# A minibinder against an IS200-like transposase domain

The starting design is a helical minibinder of 84 residues. Its target is a transposase IS200-like domain-containing protein from the bacterial candidate phyla, possibly just one domain of it.

Target sequence: MTQQHFEQQGIFHVTTNAKQKIPWLTWTGVPEILINNLWMTRNLYHAEVYAFCILPDHMHVVLRPGEKGLSRFIQSFKSHSMKDINMLRPPVAESRDSPLQADPISFPLSWQKGFHDEKIETDDQRENVLAYVRCNAWRHGLVNNPNDWSWSSVHFSRMIDPVEIW

Starting design: MDEEEKEIRKQLSEWKKEFIKLIKKIAKEKGFEFGPEDISKFLLNLQLGDPDPTNERIKKVLESGDEELKKEIEKFFELKEKLR

Structure prediction before any mutation:
Amino acid sequence: MTQQHFEQQGIFHVTTNAKQKIPWLTWTGVPEILINNLWMTRNLYHAEVYAFCILPDHMHVVLRPGEKGLSRFIQSFKSHSMKDINMLRPPVAESRDSPLQADPISFPLSWQKGFHDEKIETDDQRENVLAYVRCNAWRHGLVNNPNDWSWSSVHFSRMIDPVEIW
Amino acid sequence: MDEEEKEIRKQLSEWKKEFIKLIKKIAKEKGFEFGPEDISKFLLNLQLGDPDPTNERIKKVLESGDEELKKEIEKFFELKEKLR
């Protein structure tokens, strides 16, 4: 066993970006796909998700990734969310008889490879990260009140785990 | 490799493809088309277990009385039970 399952345990603040910062995460219908896939991945991995915020070109998640570790969780979430996005938002079809080629991916939507993570180890880190994620759209100037951002976990209490079980 | 995860993901993917076809068919029978937003909201509301009547198009499909729809929704909850 070459992977370090136990080395990827704990609670993490994850940031993952749209490729080239194309702001597709908040395109019509996409946030719902992301939220549903995050919850389904949480269930499959026996993980816990405590907060999230979906911005136009990136998202934040605070989670305990479960027994398969953080990298597996994030890769599964990103892969299956993109599959569902493509199924429900197919690109404008180009004729196979056209001399024009589709772009290399066949769709304009893609995640940037990789993700940023920070392990949360203290109560102060916990409180700071939860506040940061819950208020992130306000911090970016997208809304004047954090509660006005629709794609924050504050509006999806049934799709997150209570902080009390942290 | 987690074979249980692969199998559950396969079952969910297959269910989802058939479910989307079915709700689009019912919507057409009711005189309207489901777009991507309608479909993604429908799937999210089903996951919540509390279909909100604020979306009239979803409400009309849920209230259709379609027996195949009832069966497919039951399949979803059976798959969901296996996740925990």
């Amino acid at each position: 066993m070459t992977q370090q399952h136990f080395e990827q345990q704990g609670i993490f603040h994850v940031t993952t970006n749209a490729k080239q910062k194309i702001p597709w995460l908040t395109w019509t219908g996409v946030p719902e796909i992301l939220i549903n896939n995050l919850w389904m991945t949480r269930n499959l991995y026996h993980a816990e998700v405590y907060a999230f915020c979906i911005l136009p070109d990136h998202m934040h998640v605070v989670l305990r990734p479960g027994e398969k570790g953080l990298s597996r969780f994030i890769q599964s979430f990103k892969s299956h969310s993109m599959k569902d996005i493509n199924m429900l938002r197919p690109p404008v079809a180009e004729s196979r008889d056209s001399p024009l080629q589709a772009d290399p991916i066949s769709f304009p939507l893609s995640w940037q490879k990789g993700f940023h993570d920070e392990k949360i180890e203290t109560d102060d880190q916990r409180e700071n990260v939860l506040a940061y994620v819950r208020c992130n759209a306000w911090r970016h100037g997208l809304v004047n009140n954090p509660n006005d951002w629709s794609w924050s976990s504050v509006h999806f209490s049934r799709m997150i785990d209570p902080v009390e079980i942290w | 490799m987690d074979e249980e995860e692969k199998e559950i993901r396969k079952q969910l993917s297959e269910w989802k493809k058939e479910f989307i076809k079915l709700i689009k068919k019912i919507a057409k029978e009711k005189g309207f088309e489901f777009g991507p937003e309608d479909i993604s909201k429908f799937l999210l509301n089903l996951q919540l277990g509390d279909p909100d009547p604020t979306n009239e198009r979803i409400k009309k499909v849920l209230e259709s009385g379609d027996e195949e729809l009832k069966k497919e929704i039951e399949k979803f909850f059976e798959l969901k039970e296996k996740l925990r």

None of these binders has been made or tested, and all structures and binding effects are computed.

Binder helix 1 combines polar and nonpolar contacts. Its E5 and R9 hydrogen bond to a patch formed by target T41, Y45 and S76, its I8 and L12 rest on target L44 and M40, and its K16 forms a salt bridge with target D84. Helix 2 lies across target L88, G29, E32, N36 and M159, and D50 in the following loop pairs with target R158. Helix 4 reaches the target through L83.

## Helix 2 and the tip of helix 4

Problem: In round 1, how would binding shift if the binder took on L43A and L83R?

Solution: It would likely weaken greatly, so neither mutation is kept. Before the change, binder L43 grazes target N36, and binder L83 rests against target M40, N43 and L44. The variant cannot be placed reliably on the target. Alanine may leave helix 2 poorly supported, or arginine's charge may suit the largely nonpolar patch badly, but the two effects cannot be separated.

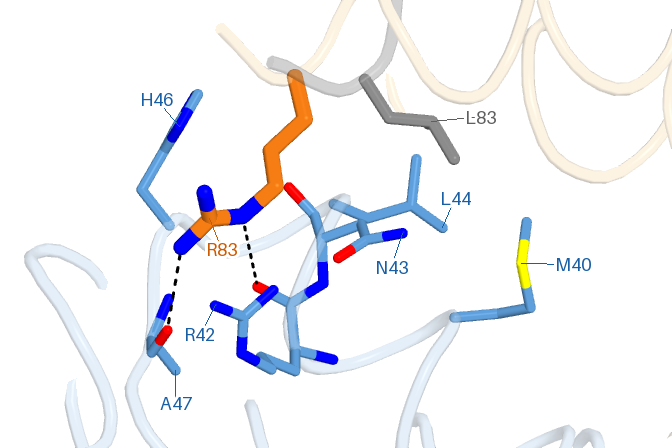
L83R is shown near target M40, N43 and L44, with the old side chain gray, the new one orange and target residues blue. Only one of the repeated predictions is pictured each time, with dashes for its possible hydrogen bonds; the text goes by what most predictions agree on, which may be fewer bonds.

Problem: Is Q47H, in round 2, harmful or helpful to the complex?

Solution: It is predicted to be harmful, and glutamine stays. At this helix 2 position, both side chains lie against target W39, N36 and M159. Elsewhere, binder L83 gains contact with target W39, while binder K16 loses its packing against target D84. The rigid ring may fit less well than a flexible amide, though the contacts offer no clear cause.

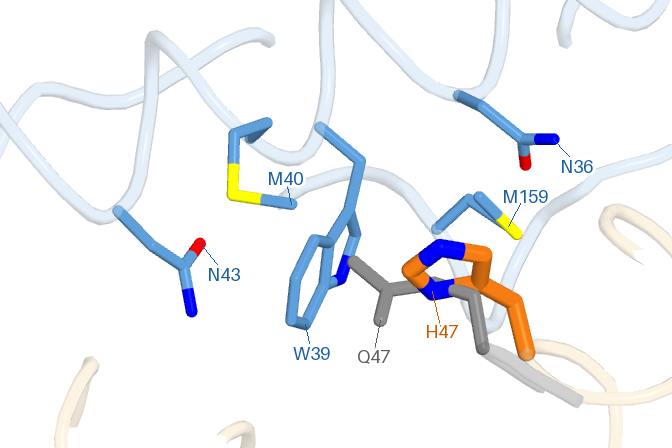
Q47H is shown with target N36, W39 and M159.

Problem: Does the L43V variant of round 3 bind less or more avidly than the best design so far?

Solution: Less avidly, by prediction, so it is dropped. Valine only brushes target N36, just as leucine does, and binder L83 picks up target W39. With so little direct contact, the cause may lie within the binder, since valine is smaller and less suited to a helix.

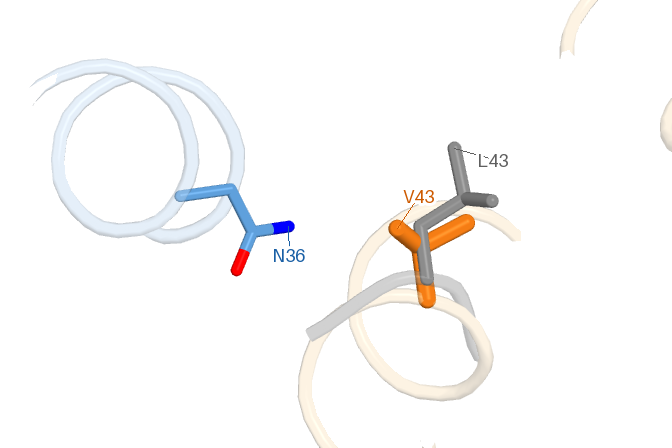
L43V is shown beside target N36.

## The basic side chains of helix 1

Problem: In round 4, is the K17H variant expected to keep, gain or lose binding?

Solution: It is likely to lose a great deal, and lysine stays. Both residues touch target M87. Binder R84 gains contact with target N43, and binder L44 loses target N36. Histidine is shorter, mostly uncharged and a poorer helix former, any of which could matter, but these small contact changes do not explain so large a loss.

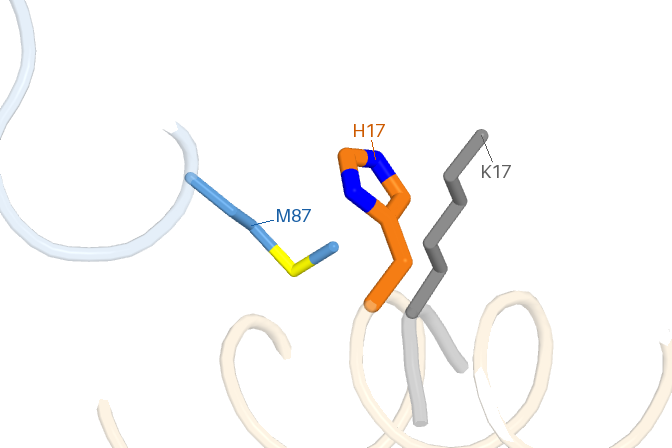
K17H is shown beside target M87.

Problem: How would binding respond to K16R in round 5?

Solution: It would probably weaken sharply, so the mutation is set aside. Arginine preserves lysine's salt bridge to target D84 and its packing against target D84 and M87. The contacts leave the result unexplained, although the broader guanidinium group may be harder to accommodate.

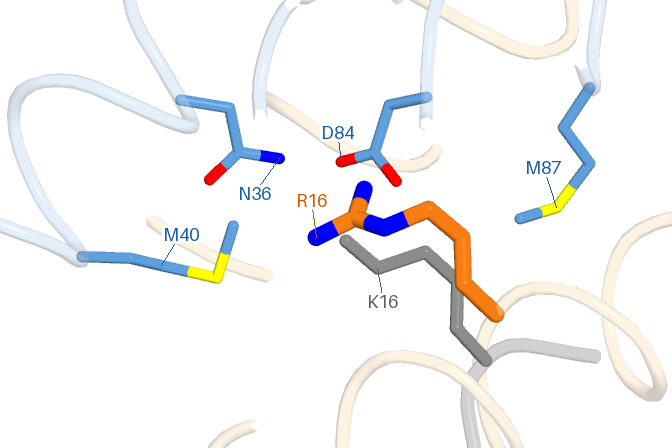
K16R is shown among target N36, M40, D84 and M87.

Problem: Does R9I, in round 6, help or harm the complex?

Solution: It harms the modelled complex and is not kept. Binder R9 hydrogen bonds to target T41 and S76 and lies against target L44 and H80. Isoleucine retains only the L44 contact. Binder E5 also loses target Y45, and binder D2 loses its salt bridge to target K68, suggesting that arginine's polar tip helps position this end of the helix.

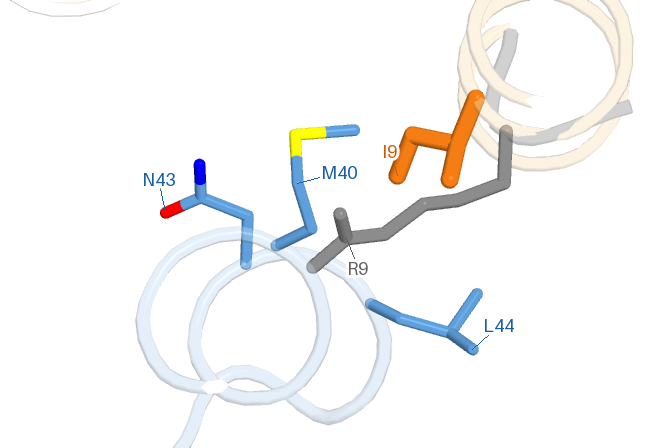
R9I is shown near target M40, N43 and L44, with the old binder laid onto the new pose.

## Along helices 1 and 2

Problem: In round 7, does a binder carrying L44I hold the target less or more avidly?

Solution: Far less avidly, as computed, and leucine stays. Binder L44 sits against target E32 and N36, whereas isoleucine trades N36 for target M159. Nearby on helix 2, S40 and K41 lose their packing against target G29 and E32, respectively. Branching closer to the backbone may disturb how this whole stretch sits.

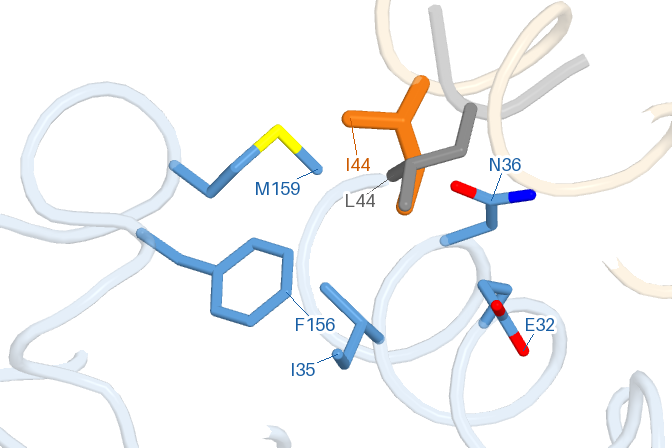
Binder L44I is shown with target E32, N36 and M159.

Problem: Should the E5K variant of round 8 keep, gain or lose binding?

Solution: It is expected to lose heavily and is discarded. Binder E5 hydrogen bonds to target Y45 and S76, while lysine merely skims target N43, L44 and H46. Binder R9 gains a hydrogen bond to target N37, but binder I8, K16 and L44 each lose a packing contact. Lysine's side chain cannot accept hydrogen bonds from the two target hydroxyls, which plausibly unsettles helix 1.

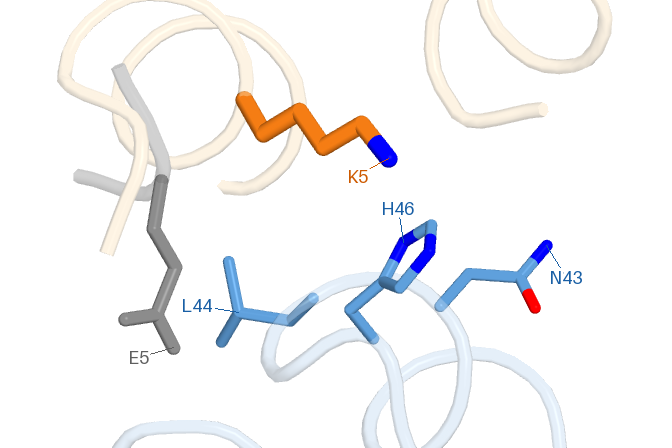
E5K is shown near target N43, L44 and H46, with the old binder laid onto the new pose.

Problem: How would binding shift with I8V in round 9?

Solution: It would probably stay about the same, so isoleucine remains. The shorter valine only just reaches target L44, on which isoleucine rests. Binder E5 also loses its contacts with target Y45 and S76 at no evident cost, a sign that those bonds alone may not explain round 8.

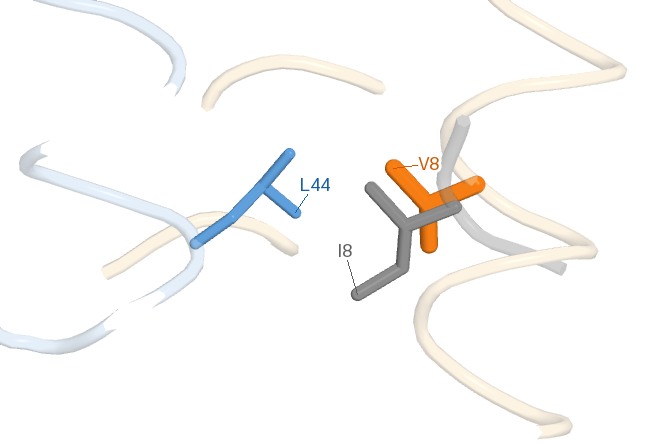
I8V is shown beside target L44.

Problem: Are K16E and P36E, together in round 10, harmful or helpful?

Solution: Very harmful, by prediction, and the starting design remains the best design so far. Originally, binder K16 pairs with target D84 and touches target M87, while binder P36 rests on target L88. The variant has no dependable bound arrangement. Repulsion between binder E16 and target D84 is a reasonable suspect, but replacing the proline could also contribute.

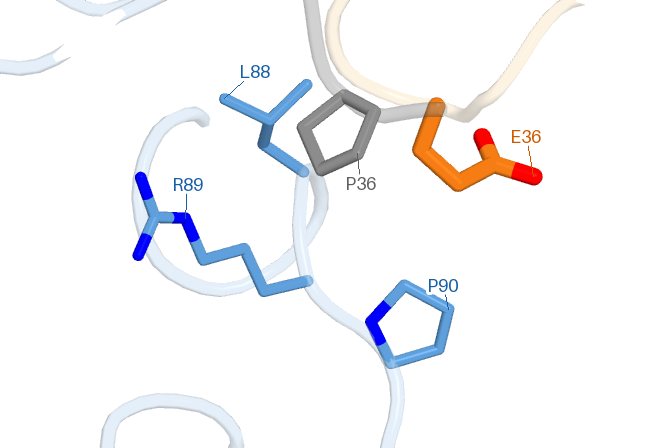
P36E is shown with target L88, R89 and P90.

Problem: With S40A and D50E in round 11, does the binder attach less or more avidly?

Solution: More avidly, in the prediction, and both mutations are carried forward. Binder S40 touches target G29 and hydrogen bonds to its backbone. Alanine gives up that bond but lies against both G29 and target I33. In the binder loop, E50 keeps the salt bridge that D50 makes with target R158, and binder R84 gains contact with target N43. A small nonpolar side chain may suit target I33, and glutamate may reach its partner more easily, but neither mutation can be credited alone.

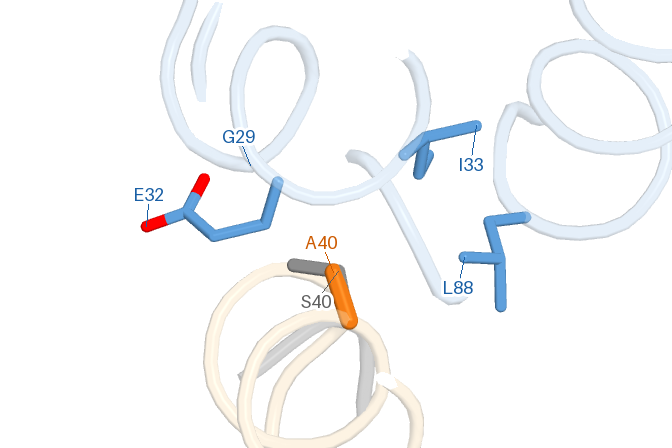
S40A is shown with target G29, E32, I33 and L88.

## The polar contacts and the rim

Problem: In round 12, is adding S13D and L79I expected to keep, gain or lose binding?

Solution: The variant is likely to keep about the same binding, and neither mutation is adopted. Binder S13 hydrogen bonds to target K83. Aspartate makes this a salt bridge but sits near the negative target D84, so attraction and repulsion may cancel. Neither residue at position 79 in helix 4 contacts the target steadily. Binder P36 gains target L88, and binder R84 loses target N43.

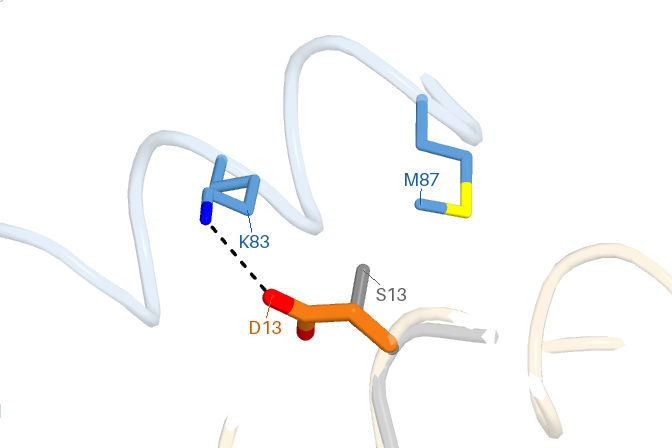
S13D is shown with target K83 and M87.

Problem: What would D2E do to binding in round 13?

Solution: Binding would probably not shift, and aspartate stays. At the start of helix 1, the salt bridge moves from target K68 to target R72. Binder P36 again gains target L88 as binder R84 loses target N43. Exchanging one basic partner for another appears to be an even trade.

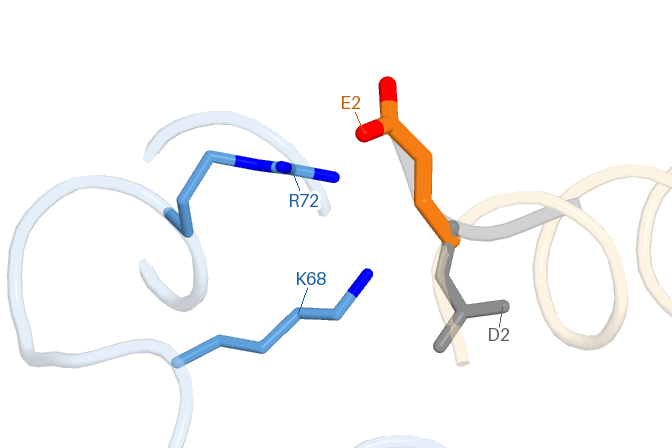
D2E is shown with target K68 and R72.

Problem: Is R9Y helpful or harmful in round 14?

Solution: It is computed to be harmful, so arginine stays. Tyrosine preserves the packing against target L44 and H80 but loses the hydrogen bonds to target T41 and S76. Binder E5, I8 and K16 each lose a contact, while binder Q47 gains target M40. Together with R9I, this suggests that packing cannot replace arginine's hydrogen bonding or charge.

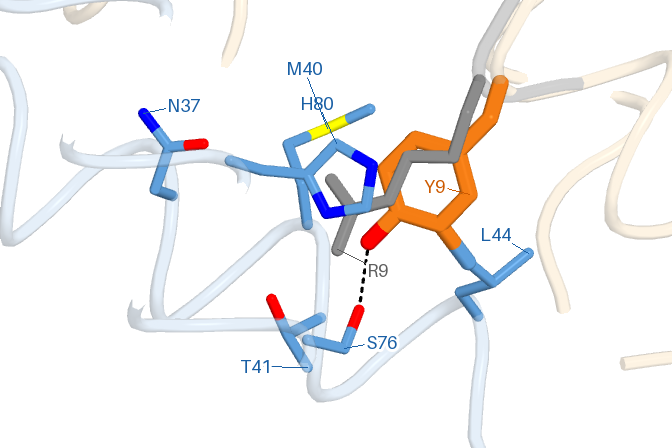
R9Y is shown among target T41, L44, S76 and H80.

Problem: In round 15, does the variant with E37R and K41Q bind less or more avidly?

Solution: About equally avidly, as modelled, so the pair is left out. Binder E37 touches target T28, and arginine adds target G29 and a salt bridge to target E32. Binder Q41 keeps lysine's packing against target E32 and adds a hydrogen bond. The pair may simply move a positive charge along helix 2 to no net benefit.

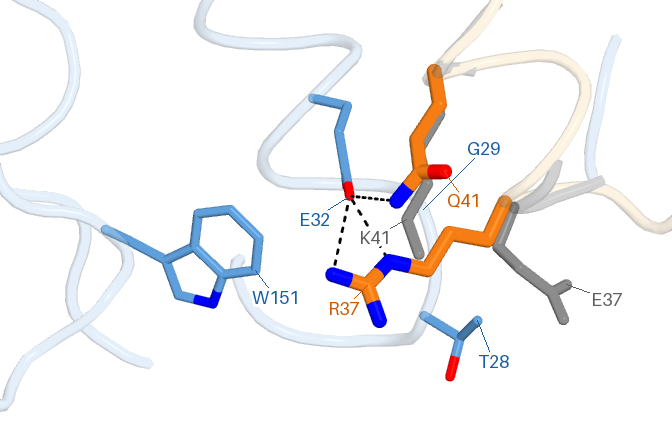
E37R and K41Q are shown with target T28, G29 and E32.

Problem: Is the L83A variant of round 16 expected to keep, gain or lose binding?

Solution: It is likely to gain binding, and it becomes the best design so far. On helix 4, leucine contacts target M40, N43 and L44, whereas alanine touches only L44. Binder K17 also loses target M87, and binder R84 loses target N43. Lost contacts do not explain a gain, but the smaller side chain may relieve crowding.

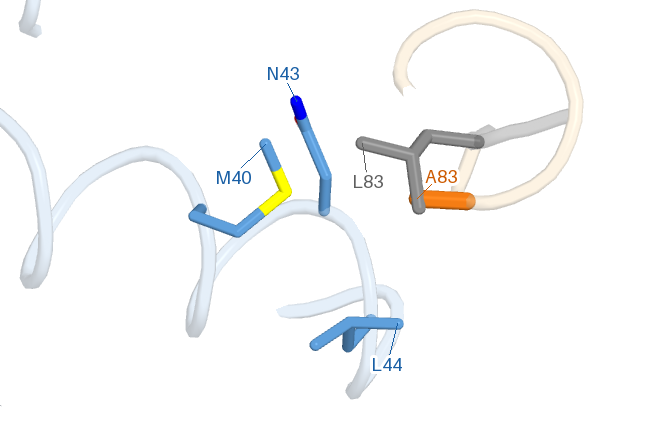
L83A is shown with target M40, N43 and L44.

## The interface as a whole

The overall best design carries S40A, D50E and L83A. It is predicted to bind far better than the starting design, and its interface is modelled with confidence.

Final design: MDEEEKEIRKQLSEWKKEFIKLIKKIAKEKGFEFGPEDIAKFLLNLQLGEPDPTNERIKKVLESGDEELKKEIEKFFELKEKAR

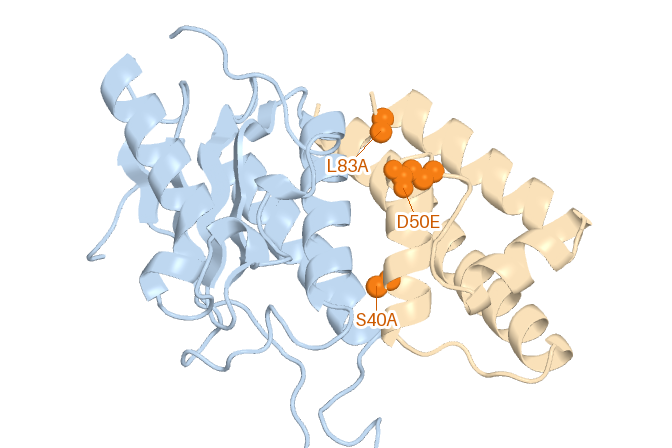
The whole complex is shown with the target pale blue, the binder pale orange and the side chains of S40A, D50E and L83A as orange spheres.

On helix 1, the predictions favor glutamate at position 5 and arginine at 9, facing the hydroxyls of target T41, Y45 and S76. They also favor lysine at 16 against target D84 and, for less clear reasons, lysine at 17. Nonpolar binder residues 8 and 12 cover target L44 and M40.

On helix 2, they favor leucines at 43 and 44, and glutamine at 47 against target N36, W39 and M159. Alanine at 40, by target G29 and I33, is favored jointly with glutamate at loop position 50, opposite target R158. On helix 4, a small alanine at 83 is preferred to leucine.

The predictions argue against reversing the charge at binder position 5, and probably at 16, or trading binder R9 for a residue that only packs. Even conservative mutations such as K16R and L44I fare badly, while the polar changes tried at binder positions 2, 13, 37 and 41 bring no predicted gain.